# Fitting an antibody to a DUF7793 domain-containing protein

This site on a DUF7793 domain-containing protein from Micrococcales poses a mixed chemical problem: charged side chains, nonpolar groups and exposed backbone lie close together. A binder must cover the nonpolar surface while finding partners for the polar groups it buries.

Target sequence: MSEHRTPTSDARGEITGEKFRIWLRPDGVVEIAWAPHVPSGLEDARAVITAMSELTGGRAAPLLVHTTDAGPQDRAARMEFIRRQEVVAAVALVVGNPLSRMMATFFINVSRPDVPIRLFEDEVAAVAWLRGHLV

Starting antibody Fv: VH: EVQLVESGGGLVQPGGSLKLSCAASGFTFSDYRMNWVRQAPGKGLEWVARILTKDSMYDTYYADSVKDRFTISRDDSKNTAYLQMNNLKTEDTAVYYCARDYEENVYSLAYWGQGTLVTVSS VL: QTVVTQEPSLTVSPGGTVTLTCGSSTGAVTGGHQPNWVQQKPGQAPRGLIGSINTRFSGTPARFSGSLLGGKAALTLSGVQPEDEAEYYCLLRLGTLFVFGGGTKLTVL

Here is the predicted structure of the unmutated complex.
């Protein structure tokens, strides 16, 4: 019985961890869906980074993030994403309501990432923007 | 054949302004991100600015050395990128090149113009 | 502020093999940094050779290859020709910024 689970991939290349699902779309965008209200720490950040590297063959890719009901990230997780921010080419945060927009805006202002990052309500617009960052 | 032709360089005093143009032909200009890169005399290359496409909202990015003084822009109807340079300093003296990615969705500074010289001196 | 480091100069005999490297002051260079290699001969405009680690551009001779090696980006020239004498710049993506290395002067003797 394991207290920590390693992400597993399926036949479509989707990787499932304890707290997230992540996959490479046919258009070259990586998409991540977090479990609702689940806090993320250092090991979660490392798992996402490892999964991204596996999906992309170690290259950068634009990242689509669904933020509805997102849980908090602790400082160690934020610092690990900053340390490894080269794995993303850009980040689009898709918000589903005014609360998620306010939370995502706060996240950007607190984390101040060095990569291109934008909020979107419209997933189609988010993907279009991300395609300008394909690498 | 991809062609990029820079123009607008010249002699300017410190504190002055200058606007560079990069005329593009041989490809669908509106599909490509555009860059400016400079090279001071006898020195290496320095990336200056990038502008994205319309689908990416024409977002712009700048090197710290030029941020808030330089503005990159584009006019897709004229197949032209621009670099507005304000509050010029002697350390801005360089040949300025525009550059395009190898492919529209692969970042790589593959295609370069011949450059235009900007000299900032009193 | 990240420094991108290249050997200042290297010498190789015609027909020989040489590897140029490109490192980052902040840690290992990965594919996420999208290493690019640019050639500039004296008195000429630069031209791109290789992007995204190992993608040769149109017109880049097959003797040029790119890789990741020991935490650095690498440009290997196999069967070097006299016309390869030039300055070679690497370029890394660092977030929203692109940073050139200081360049390597390759002398072919």
């Amino acid at each position: 019985m394991s207290e920590h689970r390693t992400p597993t991939s399926d036949a479509r290349g989707e990787i499932t961890g304890e707290k997230f699902r992540i996959w490479l779309r046919p258009d070259g965008v990586v998409e991540i869906a977090w479990a609702p209200h689940v806090p993320s720490g250092l090991e979660d950040a490392r798992a996402v980074i490892t999964a991204m590297s596996e999906l992309t063959g170690g290259r950068a890719a634009p990242l689509l993030v669904h933020t509805t009901d997102a849980g908090p990230q602790d400082r160690a997780a934020r610092m690990e994403f900053i340390r490894r921010q080269e794995v993303v080419a850009a980040v689009a945060l898709v918000v589903g309501n005014p609360l998620s927009r306010m939370m995502a805006t706060f996240f950007i202002n607190v984390s101040r990432p060095d990569v291109p990052i934008r909020l979107f309500e419209d997933e189609v617009a988010a993907v279009a923007w991300l395609r300008g960052h394909l690498v | 054949e991809v062609q990029l032709v820079e123009s607008g360089g010249g002699l300017v005093q410190p504190g002055g302004s200058l606007k560079l143009s990069c005329a593009a032909s041989g490809f669908t200009f509106s599909d490509y991100r555009m860059n400016w890169v400079r090279q001071a005399p006898g020195k290496g290359l320095e990336w200056v600015a990038r502008i994205l496409t319309k689908d990416s909202m024409y977002d712009t990015y700048y090197a710290d050395s030029v941020k808030d003084r330089f503005t990159i822009s584009r006019d897709d109807s004229k197949n032209t990128a621009y670099l507005q340079m304000n509050n010029l300093k002697t350390e801005d003296t360089a040949v300025y090149y525009c550059a395009r990615d190898y492919e529209e969705n692969v970042y790589s500074l593959a295609y370069w113009g011949q450059g235009t010289l900007v000299t900032v001196s009193s | 502020q990240t420094v991108v480091t290249q050997e200042p100069s290297l010498t190789v005999s015609p027909g020989g093999t040489v590897t140029l490297t490109c490192g980052s002051s902040t840690g290992a260079v990965t594919g996420g940094h999208q290493p690019n290699w640019v050639q500039q001969k004296p008195g000429q405009a630069p031209r791109g050779l290789i992007g995204s680690i190992n993608t040769r551009f149109s017109g880049t001779p097959a003797r040029f290859s790119g890789s990741l090696l020991g935490g650095k980006a690498a440009l290997t020239l196999s069967g070097v020709q006299p016309e390869d004498e030039a300055e070679y710049y690497c370029l890394l993506r660092l977030g929203t910024l692109f940073v050139f290395g200081g360049g390597t002067k390759l002398t072919v003797l």

All structures and binding effects described here come from computation, not measurement. Binder residues are marked HC (heavy chain) or LC (light chain) and numbered sequentially along each chain. Unmarked residues belong to the target. Each design is compared with the current lead, initially the starting antibody.

## 1. HC R33L and LC G32M

Problem: HC Arg33 hydrogen-bonds to the backbone of Gly132 and Leu134, and LC Gly32 shares a backbone hydrogen bond with Gly58. Does predicted binding go down after these mutations?

Solution: Yes, sharply, and no reliable pose emerges. Leucine cannot replace arginine's hydrogen bonds, and methionine may crowd the loop, so either could be responsible.

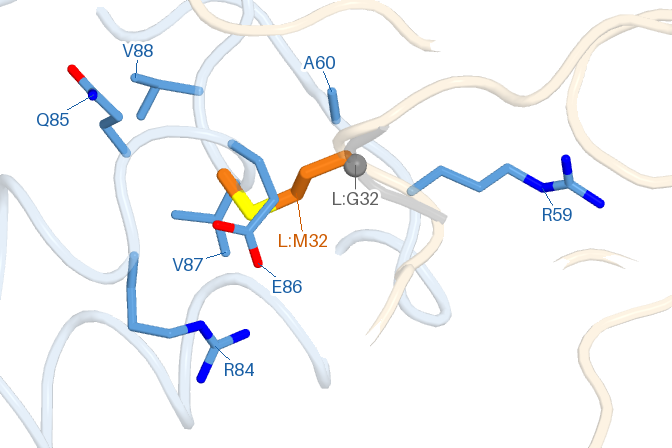
LC G32M is overlaid on the earlier pose near Arg59, Ala60 and Glu86, with the old side chain gray, the new one orange and target residues blue. Throughout, dashed lines are the polar contacts of just the one model drawn; the discussion ignores those that don't recur across predictions.

## 2. HC N105V and LC Q34M

Problem: HC Asn105 rests against Leu134, and LC Gln34 against Val135, at the target's tail. Do these mutations make the modelled association less stable?

Solution: Yes, much less stable. The complex is too uncertain to show why less polar side chains fare badly beside these nonpolar residues.

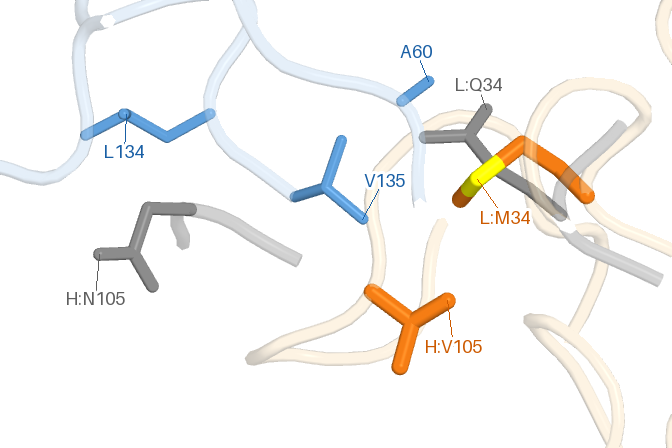
LC Q34M and HC N105V appear with Ala60, Leu134 and Val135.

## 3. HC R33A and HC D55Q

Problem: HC Arg33 bonds to the Gly132 and Leu134 backbone, while HC Asp55 only grazes Ala128 and Trp129. Do these mutations strengthen predicted binding?

Solution: No, it gets far weaker, with no dependable pose. Both designs that remove HC Arg33 fare badly, suggesting that its hydrogen bonds matter, though neither isolates it.

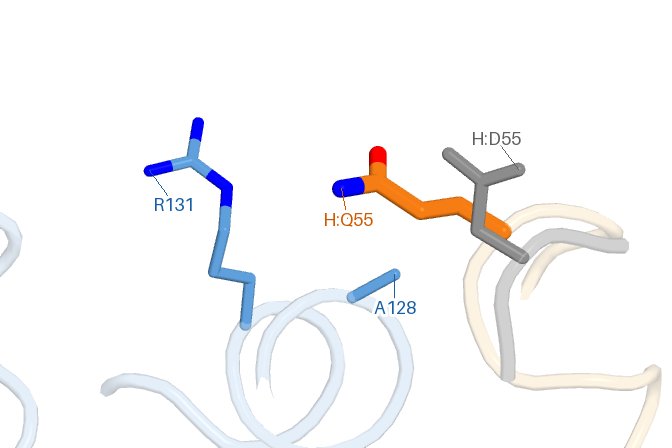
HC D55Q is overlaid on the earlier pose beside Ala128 and Arg131.

## 4. HC L52H and LC G31P

Problem: HC Leu52 lies against His133, and the LC Gly31 backbone hydrogen-bonds to that of Gly58. Would these mutations leave computed binding unaffected?

Solution: No, it drops steeply, and the antibody's placement becomes uncertain. Proline lacks a backbone NH and may distort CDR-L1, while histidine may be too polar for the packing contact.

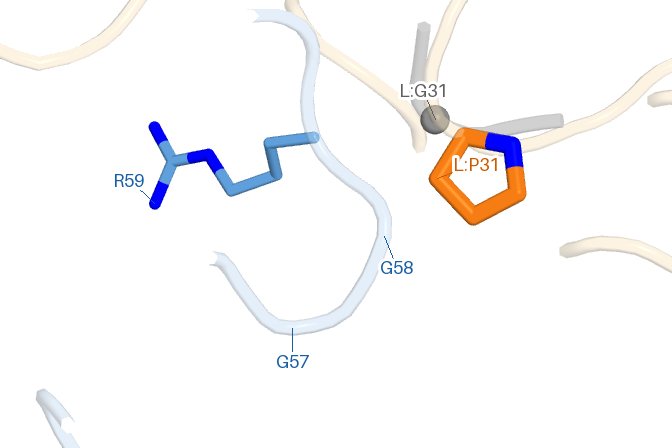
LC G31P is shown with Gly57, Gly58 and Arg59.

## 5. HC D59S and LC H33F

Problem: HC Asp59 forms a salt bridge with Arg118 and a hydrogen bond with Trp129, and LC His33 leans on Glu86. Are these mutations enhancing, neutral or detrimental to predicted affinity?

Solution: Strongly detrimental, leaving no trustworthy contacts. Serine gives up the charge that pairs with Arg118, and phenylalanine may be a poor neighbor for a carboxylate.

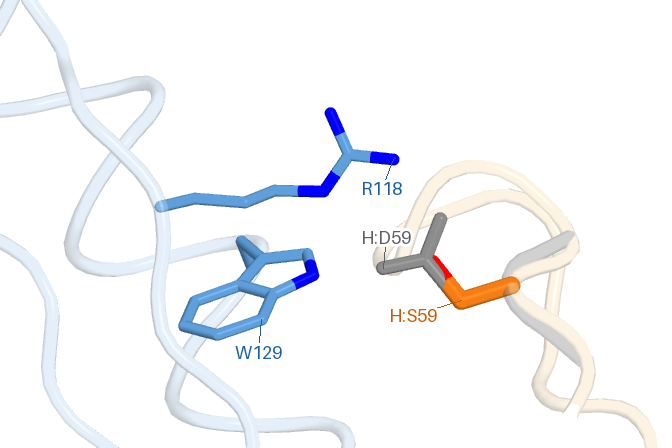
HC D59S is superimposed on the earlier pose near Arg118 and Trp129.

## 6. HC D55V and HC M57W

Problem: In CDR-H2, HC Asp55 skims Ala128 and Trp129, while HC Met57 covers the strand residues Arg118 and Phe120. Is this design predicted to improve on the current lead?

Solution: No, it is a large step backward, without a convincing pose. Rigid tryptophan may not fit where methionine bends, and valine removes a charge near the target's helix.

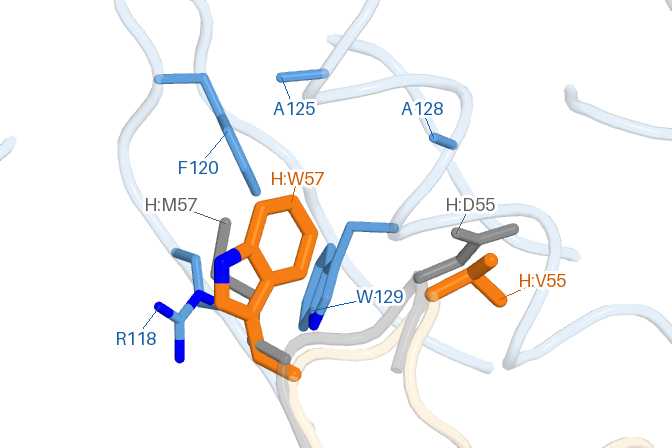
HC M57W and HC D55V appear with Arg118, Phe120, Ala128 and Trp129.

## 7. HC D59E and LC R93N

Problem: HC Asp59 engages Arg118 and Trp129, and LC Arg93, in CDR-L3, hydrogen-bonds to the backbone of Glu86 and Val88. Does expected binding fall with these mutations?

Solution: Yes, a long way, and the pose is unresolved. Reach may be the issue: glutamate keeps the charge but adds a carbon, while asparagine is much shorter than arginine.

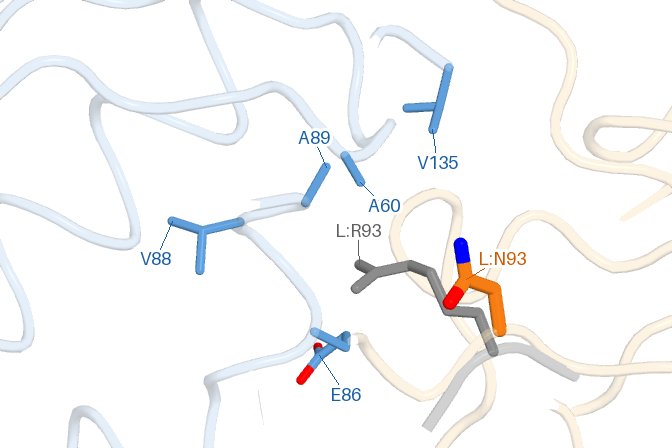
LC R93N is laid onto the earlier pose near Glu86, Val88 and Ala89.

## 8. HC M57E and LC R93F

Problem: HC Met57 sits on Arg118 and Phe120, and LC Arg93 bonds to the Glu86 and Val88 backbone. Do these mutations destabilize the modelled association?

Solution: Yes, severely, and no clear binding arrangement remains. Phenylalanine's ring cannot donate arginine's hydrogen bonds, and burying glutamate against Phe120 may cost more than attraction to Arg118 repays.

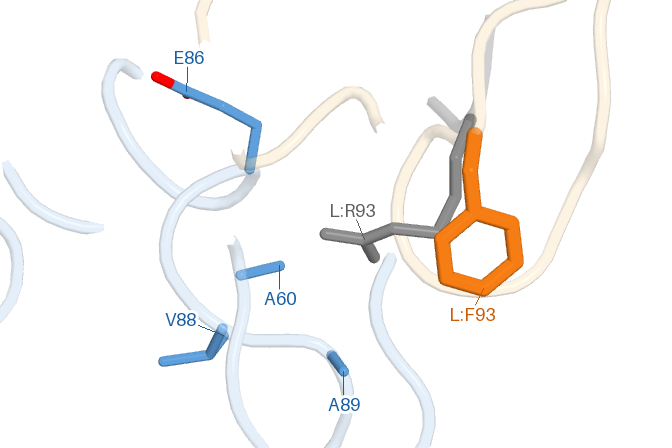
LC R93F is overlaid on the earlier pose with Ala60, Glu86, Val88 and Ala89.

## 9. HC D55E and HC N105R

Problem: HC Asp55 scarcely reaches Ala128 and Trp129, and HC Asn105, in CDR-H3, contacts Leu134. Do these mutations strengthen predicted binding?

Solution: Yes, and this design becomes the current lead. HC Glu55 meets Ala128 and forms a salt bridge with Arg131, probably thanks to its extra length. HC Arg105 keeps the Leu134 contact but brings a like charge near Arg131, and LC Gln34 gains contact with Ala60. The salt bridge is a plausible cause, though neither mutation is tested alone.

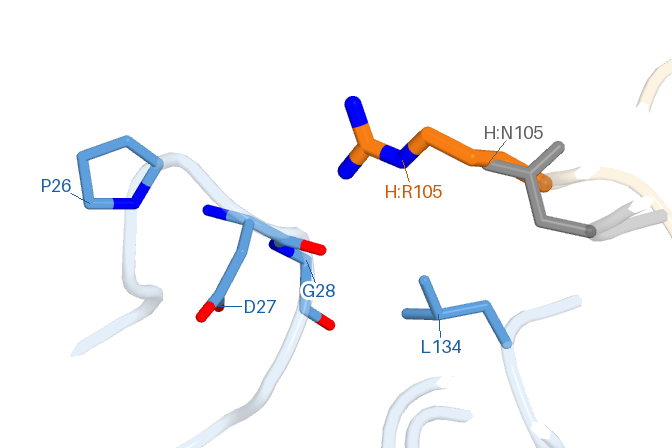
HC N105R is shown with Pro26, Asp27, Gly28 and Leu134.

## 10. HC E55I and LC T30I

Problem: HC Glu55 touches Ala128 and pairs with Arg131, while LC Thr30 hydrogen-bonds to Glu86. Is computed binding unaffected by these mutations?

Solution: No, it drops heavily, and the antibody cannot be placed reliably. Isoleucine offers neither a charge nor a hydroxyl, so two polar links are probably lost together.

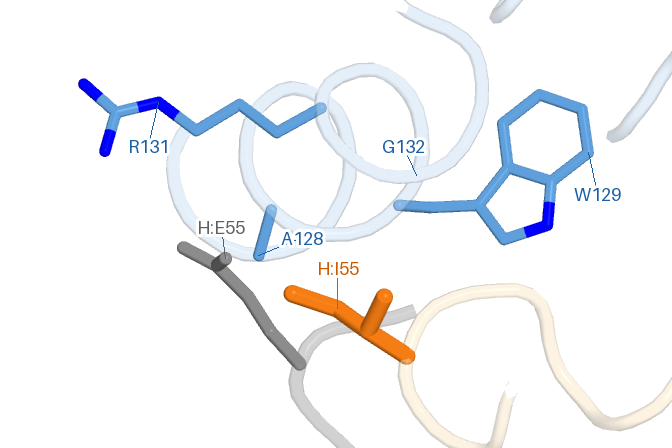
HC E55I appears beside Ala128, Trp129, Arg131 and Gly132.

## 11. HC S56A and HC Y107A

Problem: HC Ser56 hydrogen-bonds to the backbone of Ala128, Trp129 and Gly132 and presses against Trp129. HC Tyr107 brushes Leu134 and Val135. Is the effect of these mutations on predicted affinity enhancing, neutral or detrimental?

Solution: Enhancing, and both are carried forward. HC Ala56 nestles against Gly132, HC Ala107 has no consistent target contact, and LC Gln34 loses Ala60. The contacts do not readily explain the gain, though smaller side chains may ease the fit.

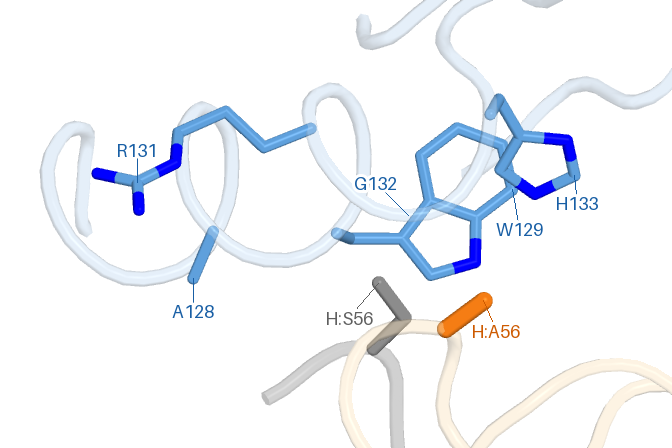
HC S56A is shown with Ala128, Trp129, Gly132 and His133.

## 12. HC V106L and LC G31D

Problem: In the current lead, HC Val106 lightly touches Val135, and LC Gly31 just reaches Gly58, Arg59 and Ala60. Is this design a predicted improvement?

Solution: No, it is a major step backward. HC Leu106 holds no steady contact, while LC Asp31 lies against Gly58 and Arg59 without a salt bridge. HC Tyr61 gains a hydrogen bond to His133, but LC Gly32 loses its backbone bond to Gly58. Together with design 4, this hints that the loop relies on glycine's flexibility.

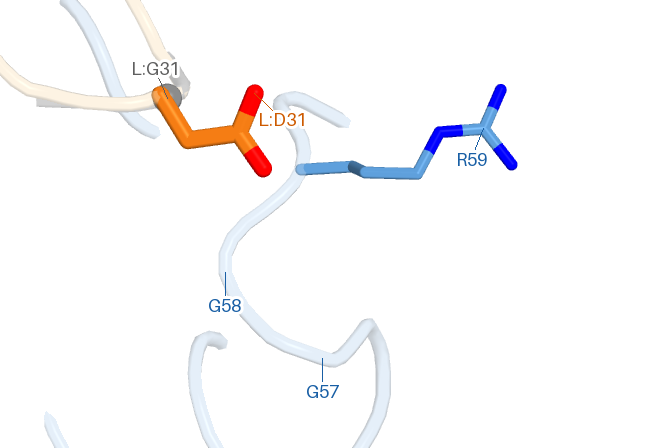
LC G31D appears alongside Gly57, Gly58 and Arg59.

## 13. HC L52F and LC Q34N

Problem: HC Leu52 contacts His133, and LC Gln34 contacts Val135. Does predicted binding go down after these mutations?

Solution: No, it goes up, making this the current lead. HC Phe52 stays against His133, while LC Asn34 only grazes Val135. HC Arg33 now also touches His133, and the HC Ala56 backbone hydrogen-bonds to Trp129. An aromatic ring may seat the helix end better, although the two mutations cannot be credited separately.

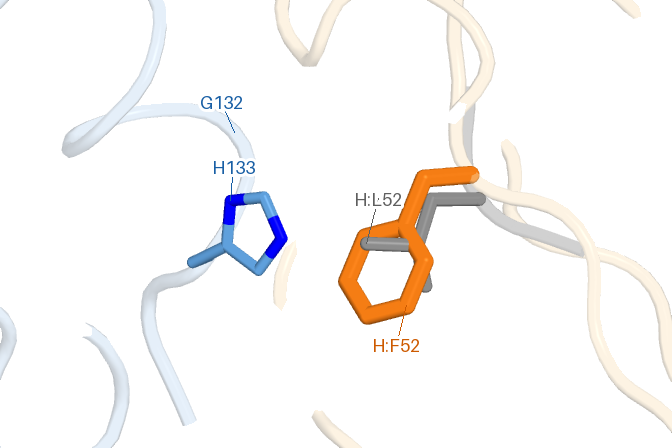
HC L52F is shown next to Gly132 and His133.

## 14. LC S52N and LC G95K

Problem: LC Ser52 hydrogen-bonds to Arg59 through both backbone and side chain, and LC Gly95 skims Asp114, Val115 and Pro116. Do these mutations make the modelled association less stable?

Solution: Yes, so neither is kept. LC Lys95 forms a salt bridge with Asp114, and LC Asn34 settles against Val135, but LC Asn52 merely touches Arg59. LC Thr96 loses its backbone bond to Asp114, HC Arg33 its packing with His133, and HC Glu55 its packing with Arg131. These losses apparently outweigh the new charge pair.

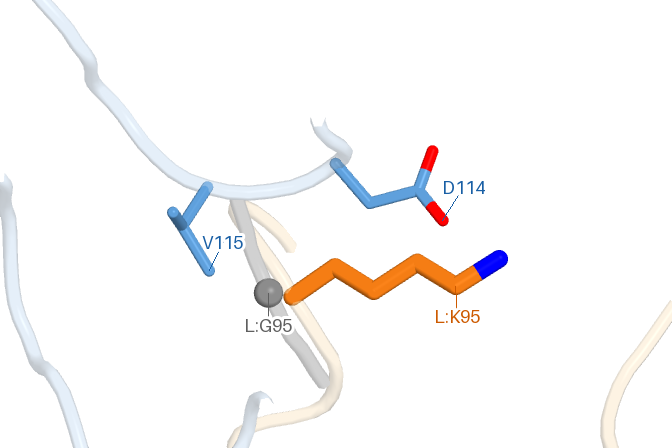
LC G95K appears with Asp114 and Val115.

## 15. LC H33R and LC T96Y

Problem: LC His33 rests on Glu86. LC Thr96 shares a backbone hydrogen bond with Asp114 and contacts Val115 and Pro116. Do these mutations strengthen computed binding?

Solution: No, it stays about the same, and the current lead stands. LC Tyr96 keeps the old contacts and adds packing against Asp114, while LC Arg33 hardly meets Glu86. Hydrogen bonds from LC Thr30 to Glu86 and HC Ala56 to Trp129 disappear, so gains and losses may cancel.

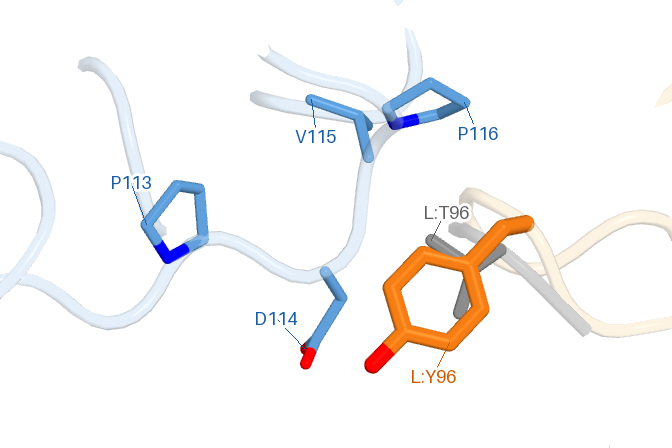
LC T96Y is shown with Pro113, Asp114, Val115 and Pro116.

## The overall result

Design 13 is the best, with predicted binding far better than the start's. It carries HC L52F, D55E, S56A, N105R and Y107A, plus LC Q34N.

Final sequence: VH: EVQLVESGGGLVQPGGSLKLSCAASGFTFSDYRMNWVRQAPGKGLEWVARIFTKEAMYDTYYADSVKDRFTISRDDSKNTAYLQMNNLKTEDTAVYYCARDYEERVASLAYWGQGTLVTVSS VL: QTVVTQEPSLTVSPGGTVTLTCGSSTGAVTGGHNPNWVQQKPGQAPRGLIGSINTRFSGTPARFSGSLLGGKAALTLSGVQPEDEAEYYCLLRLGTLFVFGGGTKLTVL

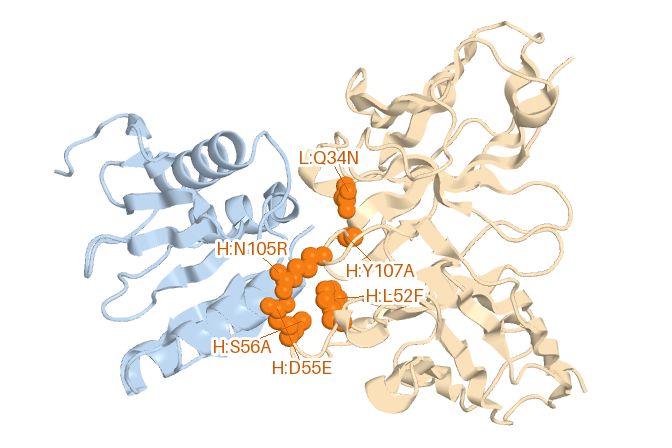
The final complex shows the target in pale blue and the binder in pale orange, with side chains that differ from the start as orange spheres.

## What this target wants

Because the mutations come in pairs, preferences at single positions are inferences. Along the helix from Ala128 to His133, the predictions favor a long acidic HC Glu55 facing Arg131, a small HC Ala56 against Gly132 and an aromatic HC Phe52 on His133. At the neighboring strand, they favor flexible, nonpolar HC Met57 over Phe120 and short, acidic HC Asp59 opposite Arg118.

They also favor keeping HC Arg33 and LC Arg93 as long hydrogen-bond donors to the target's backbone, and the small hydroxyl side chains of LC Thr30 and LC Ser52 for Glu86 and Arg59. LC position 96 bonds through its backbone and appears to accept threonine or tyrosine.

The predictions discourage replacing LC Gly31 or LC Gly32, putting bulk or charge at HC position 57, and trading established polar links for hydrophobic surface or a single new salt bridge.